# Designing a minibinder against a reverse transcriptase-like protein, one mutation at a time

The target is a reverse transcriptase-like protein from Aerococcaceae, and the sequence shown may be only one domain of it. The binder is a 93-residue minibinder.

Target sequence: MLKIYIDAAFQSKTRTAGLAIIINDDGQQTPYKIRIEDVYDNHQAEFFALDQVLKLLEVNEQLDETLFIHSDSKIVVQSVQKSYVKEEHYREILKRILMRLEKAPLAFIKWIPEKENRGADQLAKQALHQQGKLMSWIE

Starting binder: MTALEKRAEKIKARLEEVIEDIDSKVVVLFASFSSDEEAKKMKDALKEFLEEKQNEDISLSAWLRENEKGKLQLYIEIRKKGEEEEEEEEEEE

Folding the sequences together gives this model.
Amino acid sequence: MLKIYIDAAFQSKTRTAGLAIIINDDGQQTPYKIRIEDVYDNHQAEFFALDQVLKLLEVNEQLDETLFIHSDSKIVVQSVQKSYVKEEHYREILKRILMRLEKAPLAFIKWIPEKENRGADQLAKQALHQQGKLMSWIE
Amino acid sequence: MTALEKRAEKIKARLEEVIEDIDSKVVVLFASFSSDEEAKKMKDALKEFLEEKQNEDISLSAWLRENEKGKLQLYIEIRKKGEEEEEEEEEEE
């Protein structure tokens, strides 16, 4: 079972975001940081973080693992639960997320409070400010 | 034991792990199936288990929903009762 934590940090003046992914595989924790530009808002950044972790897992042939995804974004969790989001800027990202979750035999998504996601939050801020090693965006 | 029944036992075991580890308000399970009939049978196979696990501290619900390709997927929500009230108080402060 992979325990996954995601978060994003958004800077509105520059429309840039830092994305954080933390994958815990049987006690081994691997962090990933991505910096992106041309982001619509903080919510879109959170959708991008989920999209990117699923792409990463697919590339690594890990979508067949049991996935346990944690997010502090209510809109991301609720949109996935309903398979729908009204906001057009999130709609295509949600489609990609759902397509990859469809390939996963068993996936969980869990909302958690921001205070319980501080590791991912700090990692996202580091990504936004280009601190440390960054992973390239996965197409 | 059928393939469907084996999968149901695996899902129940994972749900028990989630219930024991639940420290937040909402968890959503996705399970994909090769046919709509399998998804419907799985929802029915889990019905008694989900009802048994209901209590004052957690609620469980399950539903079927079509994806963009018109294929049914099973969703299960596990909610820790009372956490919504705590979250609202933090937002006010």

The binder meets the target along the strand from L106 to W111, with F68 and K3 on neighboring strands and the helical residues V80, Q81, K82, L101 and E102 close by. This surface mixes greasy side chains with charged ones. The binder covers it with its first helix, the loop that follows, and strands 1 and 2.

Every structure and verdict below is a prediction model's computed view of the interface, not a laboratory measurement. Whether any of these designs really binds is unknown. Each step changes the running best, which at first is the starting design.

## 1. D23->Y and A31->F

This step makes two mutations: D23->Y in the loop after helix 1, and A31->F at the end of strand 1. The pair is predicted to weaken binding by a large margin, so the starting design remains the running best.

Before the change, D23 forms a salt bridge with the target's K110, though it also sits near the like-charged E116. A31 only grazes P105. The model gives no trustworthy pose for the variant, so its new contacts are unknown. Losing the negative charge opposite K110 may contribute, but the two mutations can't be separated.

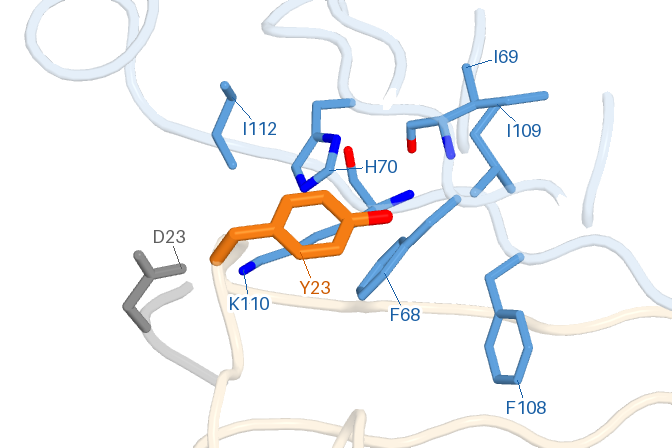
D23->Y in the binder, laid onto the earlier design's pose near target residues F68, F108 and K110, with the old side chain gray, the new one orange and the target blue. Here and below, any dashes link polar atoms that lie close in one sampled model; a bond that most other predictions lack is treated as absent in the text.

## 2. V28->D

The mutation is V28->D, in the middle of strand 1. It is inferior by the score, and the running best is unchanged.

V28 rests against the target's Q81, while its backbone pairs with the backbone of I109. No reliable pose comes back for the aspartate version. A plausible reason is that a charged side chain replaces a greasy one in the strand that lies along the target.

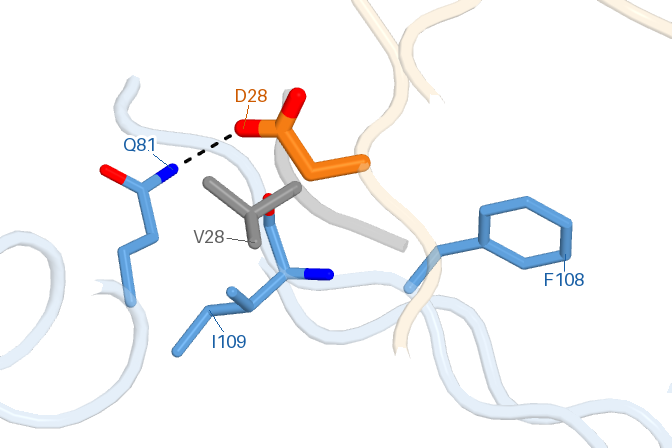
V28->D in the binder, beside target residues Q81, F108 and I109.

## 3. L29->M and N67->S

Two mutations arrive together: L29->M on strand 1 and N67->S on strand 2. The pair is predicted to bind much more tightly and becomes the new running best.

M29 keeps the leucine's contacts with the target's L106 and F108. S67 keeps the hydrogen bond to E102 and now also lies against that residue. Both changes preserve the character of the original contact, greasy in one case and polar in the other. The contacts don't explain so large a gain, and nothing here shows which mutation matters more.

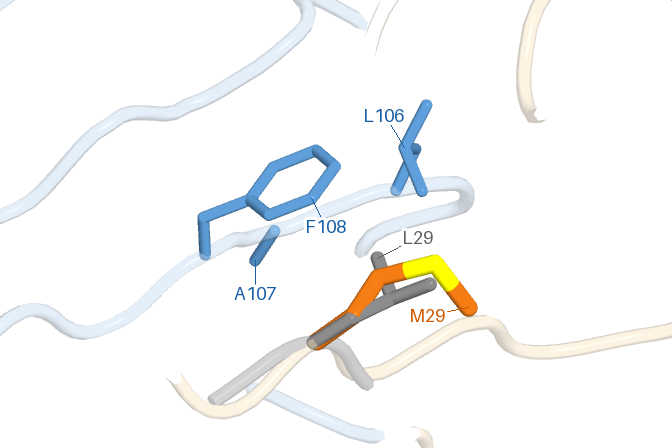
L29->M in the binder, against target residues L106, A107 and F108.

## 4. L15->Y

Helix 1 takes the mutation L15->Y. It is predicted to impair binding, and the running best stays in place.

Leucine and tyrosine alike make only slight contact with the target's F108. Nearby, R14 even gains a hydrogen bond to T66 and contact with L106, while Q73 lets go of E102. These changes don't account for the result; the larger, more polar tyrosine may simply suit this spot less well.

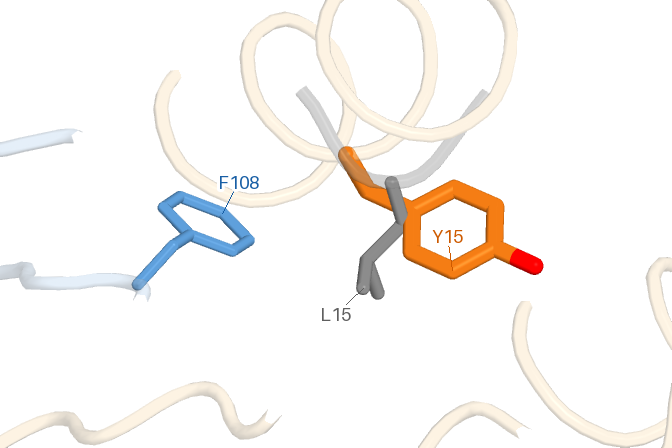
L15->Y in the binder, near target residue F108.

## 5. R14->M

Next to that position on helix 1, the mutation is R14->M. By the score it is about level with the running best, which is kept.

R14 lies against the target's F68 and F108. M14 holds both contacts and adds M1. Methionine gives up arginine's charge but is also long and flexible, which may be why the swap costs nothing in the prediction.

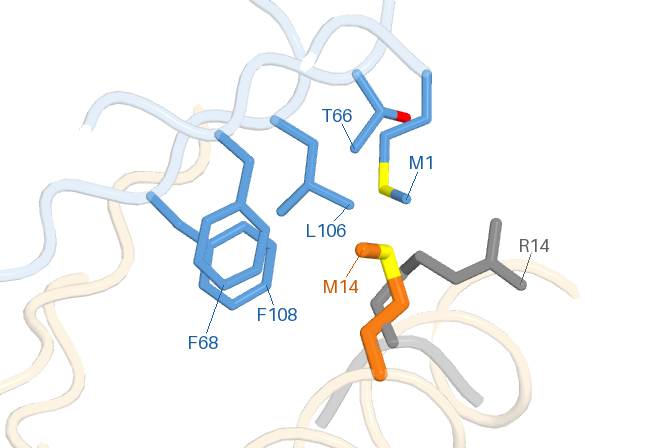
R14->M in the binder, among target residues M1, F68 and F108.

## 6. K10->A and L15->D

Helix 1 changes at two places, K10->A and L15->D. Together they are predicted to weaken binding severely, and neither is carried forward.

K10 had a hydrogen bond to the target's T66, which alanine's short side chain can't make. L15 had its light touch on F108, where aspartate brings a charge to a greasy neighbor. Without a confident pose for the variant, the damage can't be divided between them.

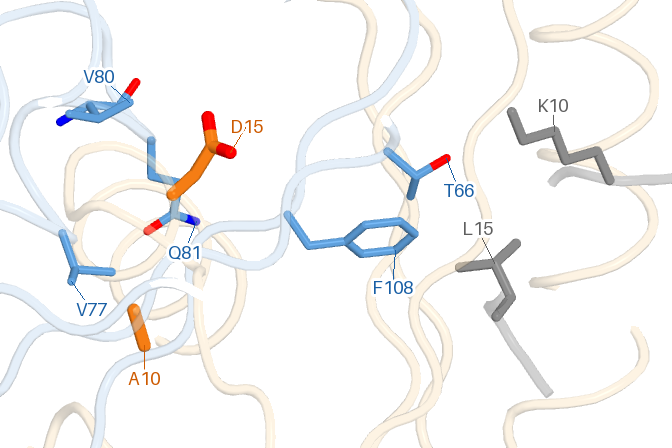
K10->A and L15->D in the binder, laid onto the earlier design's pose near target residues T66, Q81 and F108.

## 7. R7->V and K69->Y

The mutations are R7->V, early in helix 1, and K69->Y, in a loop beyond strand 2. The double variant is predicted to bind more weakly, so the running best holds.

R7's side chain had a hydrogen bond to the backbone of the target's P105; V7 has no steady contact at all. Y69, by contrast, settles against M99 and E102, where K69 had only brushed E102. Losing the polar contact at R7 may outweigh the new one, though the pair was never split.

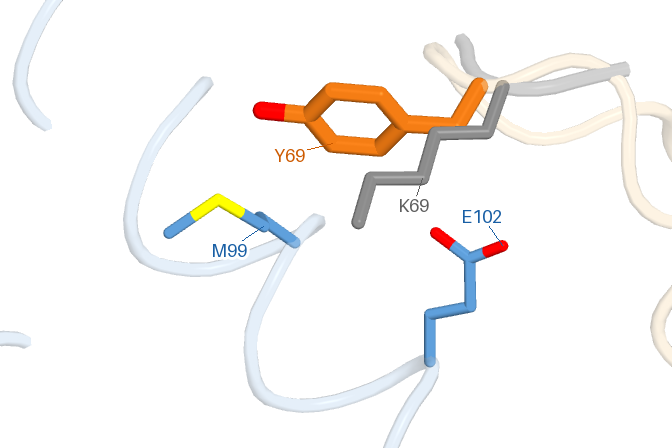
K69->Y in the binder, beside target residues M99 and E102.

## 8. S24->E

In the loop between helix 1 and strand 1, the mutation is S24->E. It is inferior by a wide margin, and the serine stays.

S24 makes only light contact with the target's K110 and W111. E24 looks better on paper, since it lies against K110 and forms a salt bridge with it. The contacts therefore don't explain the drop, and an attractive charge pair is evidently not enough here to improve the prediction.

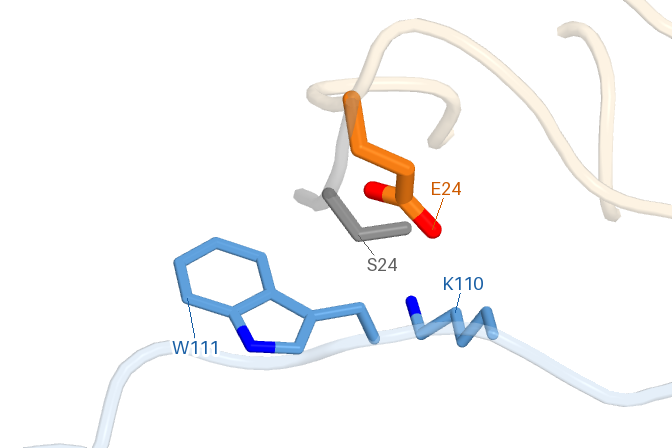
S24->E in the binder, facing target residues K110 and W111.

## 9. R65->E and E92->K

This step pairs R65->E on strand 2 with E92->K far along helix 3. The pair is predicted to impair binding badly, and the running best doesn't change.

R65 is busy: it hydrogen-bonds to the backbone of the target's Q81 and to S83, and lies against K82 and S83. E92 touches nothing steadily. The variant has no dependable pose, but the likelier culprit is R65->E, which removes those arginine contacts. That remains an inference, as the mutations came together.

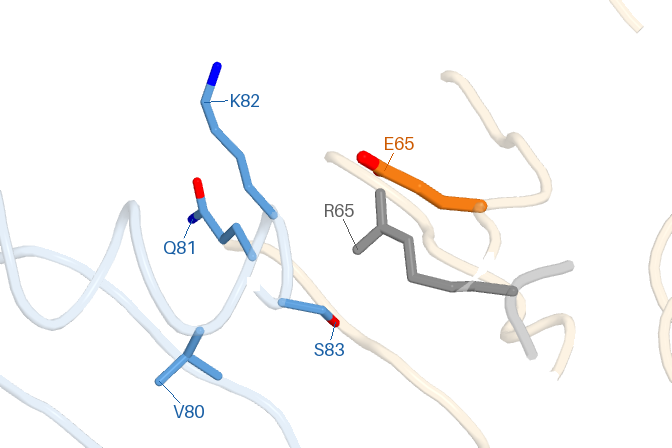
R65->E in the binder, near target residues Q81, K82 and S83.

## 10. E68->Y and E89->M

Here the mutations are E68->Y, in the loop after strand 2, and E89->M on helix 3. The result is a near tie, and the running best is retained.

E68 had a salt bridge with the target's K95. Y68 instead lies against K95, L98 and M99, and its backbone hydrogen-bonds to E102. M89 picks up contact with Q78, while E77 loses a hydrogen bond to Q81. One reading is that greasy contact offsets the lost charge pair.

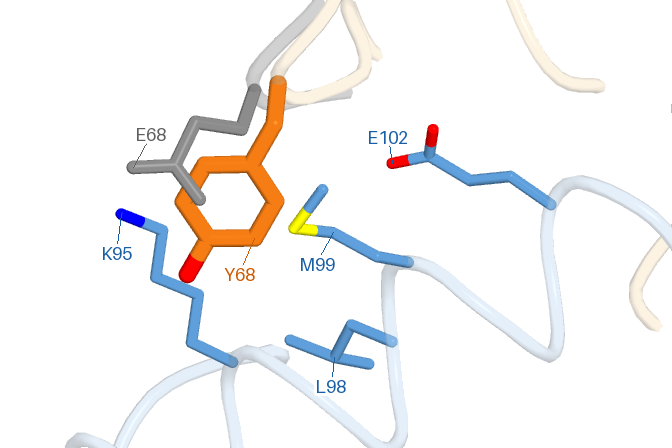
E68->Y in the binder, over target residues K95, L98, M99 and E102.

## 11. K25->G

A single mutation, K25->G, falls in the loop just before strand 1. It is predicted to strengthen binding by a large margin and becomes the new running best.

K25 lay against the target's W111; G25 barely reaches K110. Elsewhere, R14 gains a hydrogen bond to T66 and contact with L106, and L15 now lies against F108, although R65 loses its contact with S83. A long, charged side chain may be a poor fit at this turn, where glycine leaves more room.

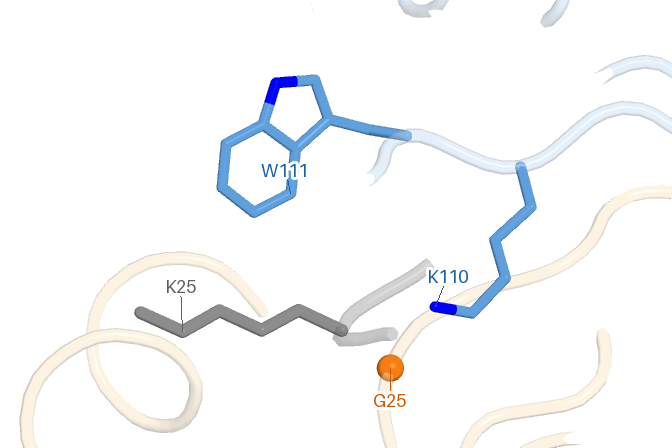
K25->G in the binder, near target residues K110 and W111.

## 12. V27->Y and K69->R

The mutations are V27->Y on strand 1 and K69->R in the loop beyond strand 2. The pair is far inferior by the score, so the glycine design remains the running best.

Y27 keeps valine's contacts with the target's F68, F108 and K110, and R69 gains a salt bridge with E102. Yet D21 loses its salt bridge with K3, and I22 comes away from F68. Tyrosine's bulk may disturb its neighbors, but this step can't rule out a part for R69.

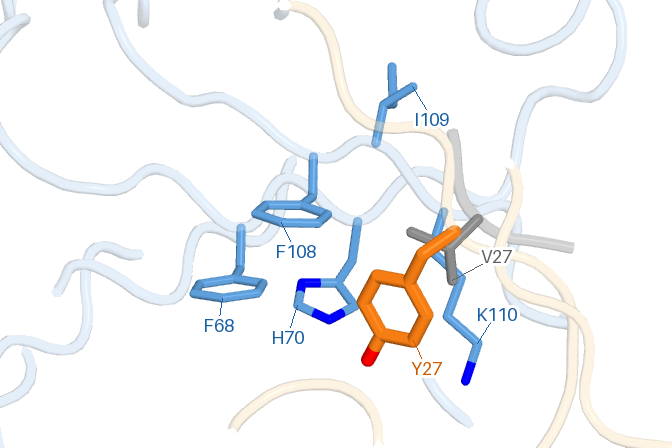
V27->Y in the binder, against target residues F68, F108 and K110.

## 13. D21->R

At the end of helix 1, the mutation is D21->R. It is predicted to bind much more weakly, and the aspartate is kept.

The chemistry is easy to read. D21 forms a salt bridge with the target's K3, whereas R21 places a second positive charge beside it. Attraction gives way to repulsion, which probably explains much of the loss. V18 also loses its contact with M1.

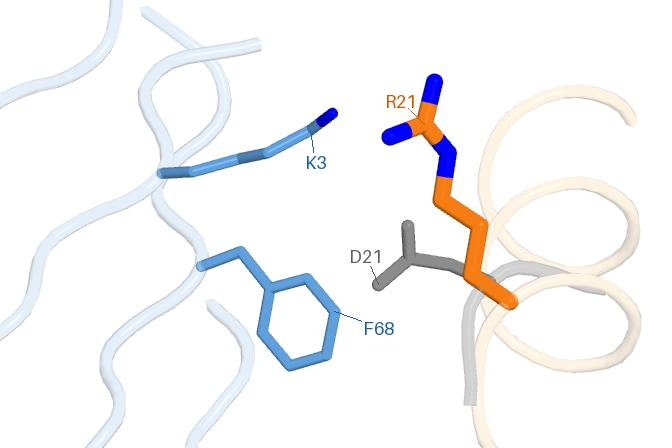
D21->R in the binder, beside target residues K3 and F68.

## 14. F30->R

Strand 1 takes the mutation F30->R. Binding is predicted to weaken, and the running best stands.

F30 lies against the target's V80, Q81 and I109. R30 gives those up for L101, while the backbone pairing with A107 survives. Two hydrogen bonds appear elsewhere, from S32 and E77, but R14 loses its own to T66. The likely reason is that a charged side chain is a poor substitute for an aromatic one beside V80 and I109.

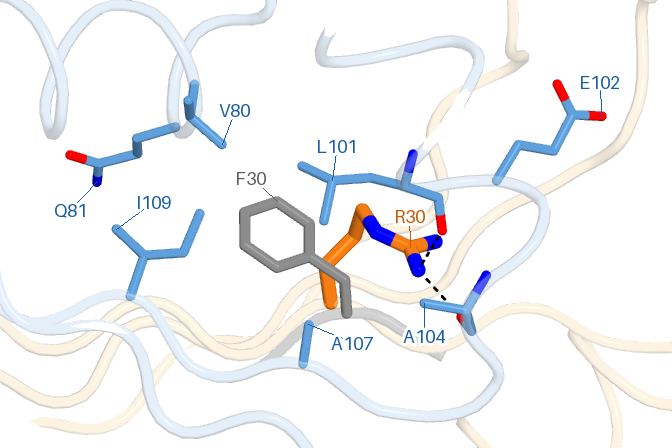
F30->R in the binder, among target residues V80, Q81, L101 and I109.

## 15. V27->Y

V27->Y returns, this time alone. It is again predicted to impair binding by a large margin, and valine stays.

Y27 touches the target's F108 and K110 and adds a hydrogen bond to K110, but contact with F68 is gone. I11 also leaves L106, and both R14 and L15 leave F108. Tyrosine alone is thus enough for a large predicted loss, plausibly because it is too big for this place.

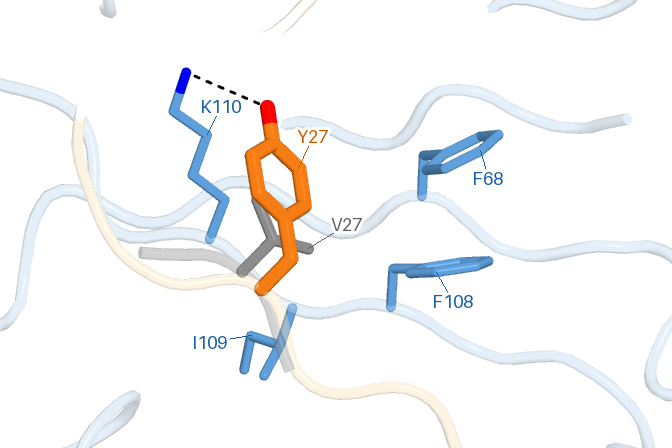
V27->Y on its own in the binder, near target residues F68, F108 and K110.

## 16. I22->E and V27->L

Two neighboring regions change: I22->E in the loop after helix 1, and V27->L on strand 1. The pair is far inferior by the score and is not adopted.

E22 still touches the target's F68 and forms a salt bridge with K110. L27 keeps F68 and K110 but loses F108. D21's salt bridge with K3 disappears too. Putting a charge beside F68 may hurt, but the separate contributions remain unknown.

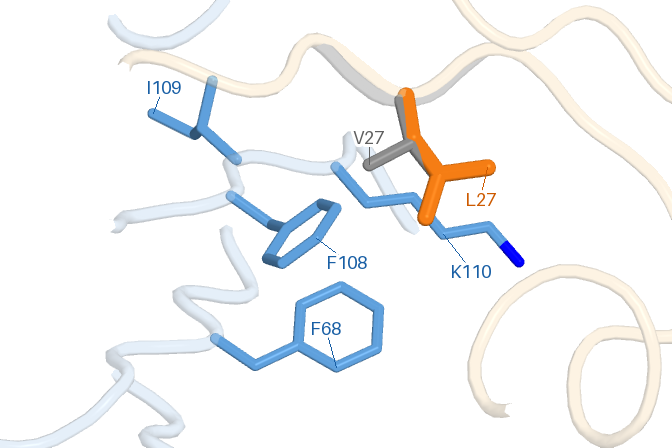
V27->L in the binder, beside target residues F68, F108 and K110.

## 17. E77->K

On strand 3, the mutation is E77->K. The predicted binding is essentially unchanged, and the running best is kept.

Neither side chain has a steady contact with the target in this comparison. Even a full reversal of charge matters little when nothing is close enough to feel it.

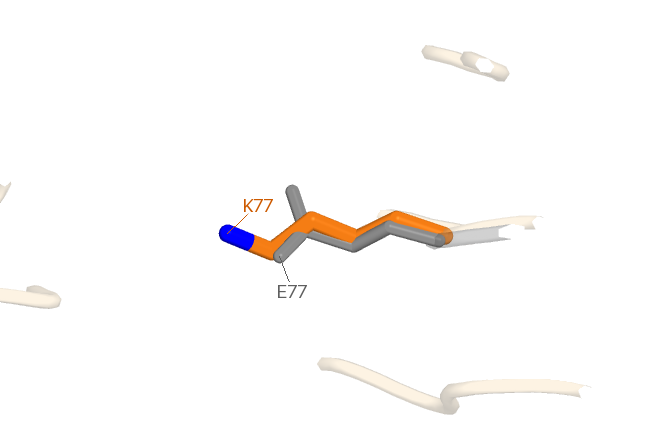
E77->K in the binder, with no target residue close enough to be drawn.

## 18. R14->L

Helix 1 is revisited with R14->L. It is predicted to bind more weakly, so the arginine stays.

R14 hydrogen-bonds to the target's T66 and lies against T66, L106 and F108. L14 keeps only F108. Nearby, L15 loses F108 and D21 loses its salt bridge with K3. Leucine is shorter than arginine and can't form the hydrogen bond, which fits the loss.

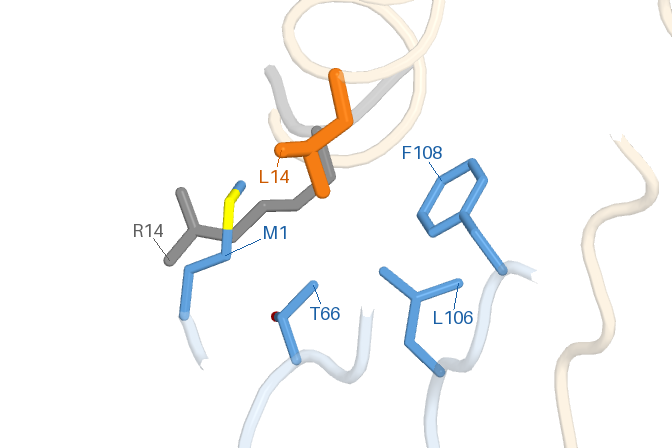
R14->L in the binder, near target residues M1, T66, L106 and F108.

## The final design

The overall best is the design from step 11, which carries L29->M, N67->S and K25->G. It is predicted to bind far more tightly than the starting design, with a confident modelled interface.

Final binder: MTALEKRAEKIKARLEEVIEDIDSGVVVMFASFSSDEEAKKMKDALKEFLEEKQNEDISLSAWLRESEKGKLQLYIEIRKKGEEEEEEEEEEE

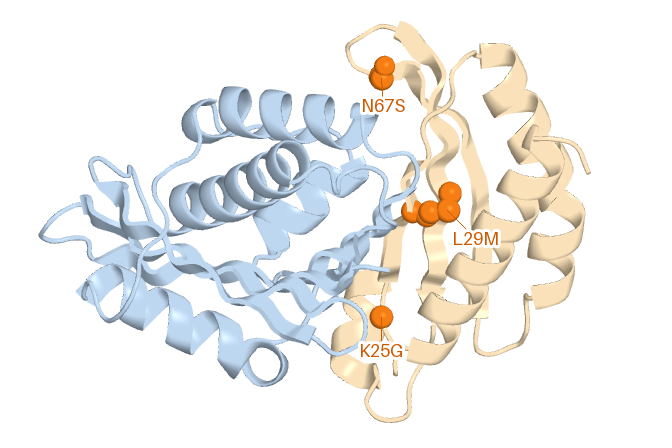
The whole final complex, with the target pale blue, the binder pale orange and the side chains that differ from the start shown as orange spheres.

## What this target wants from a binder

The predictions favor a greasy strand 1 along the target's L106 to W111. Position 27 wants a compact valine: tyrosine fails even alone, while leucine was tried only alongside I22->E. Position 28 favors valine over aspartate, and position 30 favors phenylalanine over arginine. Methionine at 29 and serine at 67 look good as a pair, but their shares are unknown.

On helix 1, an acid at position 21 suits the target's K3, and a positive charge there is best avoided. Position 14 favors a long, flexible side chain: arginine works, methionine matched it in an earlier background, and leucine falls short. Leucine is the best residue tried at 15. Arginine at 7 and 65 makes useful-looking polar contacts, though both were tested only in pairs.

In the loop before strand 1, the predictions favor small residues, serine at 24 and glycine at 25. The glutamate at 24 is a caution, because a new salt bridge doesn't guarantee a better prediction. Positions 68 and 77 appear tolerant, the first tested only together with E89->M, so they offer room for change but little sign of gain.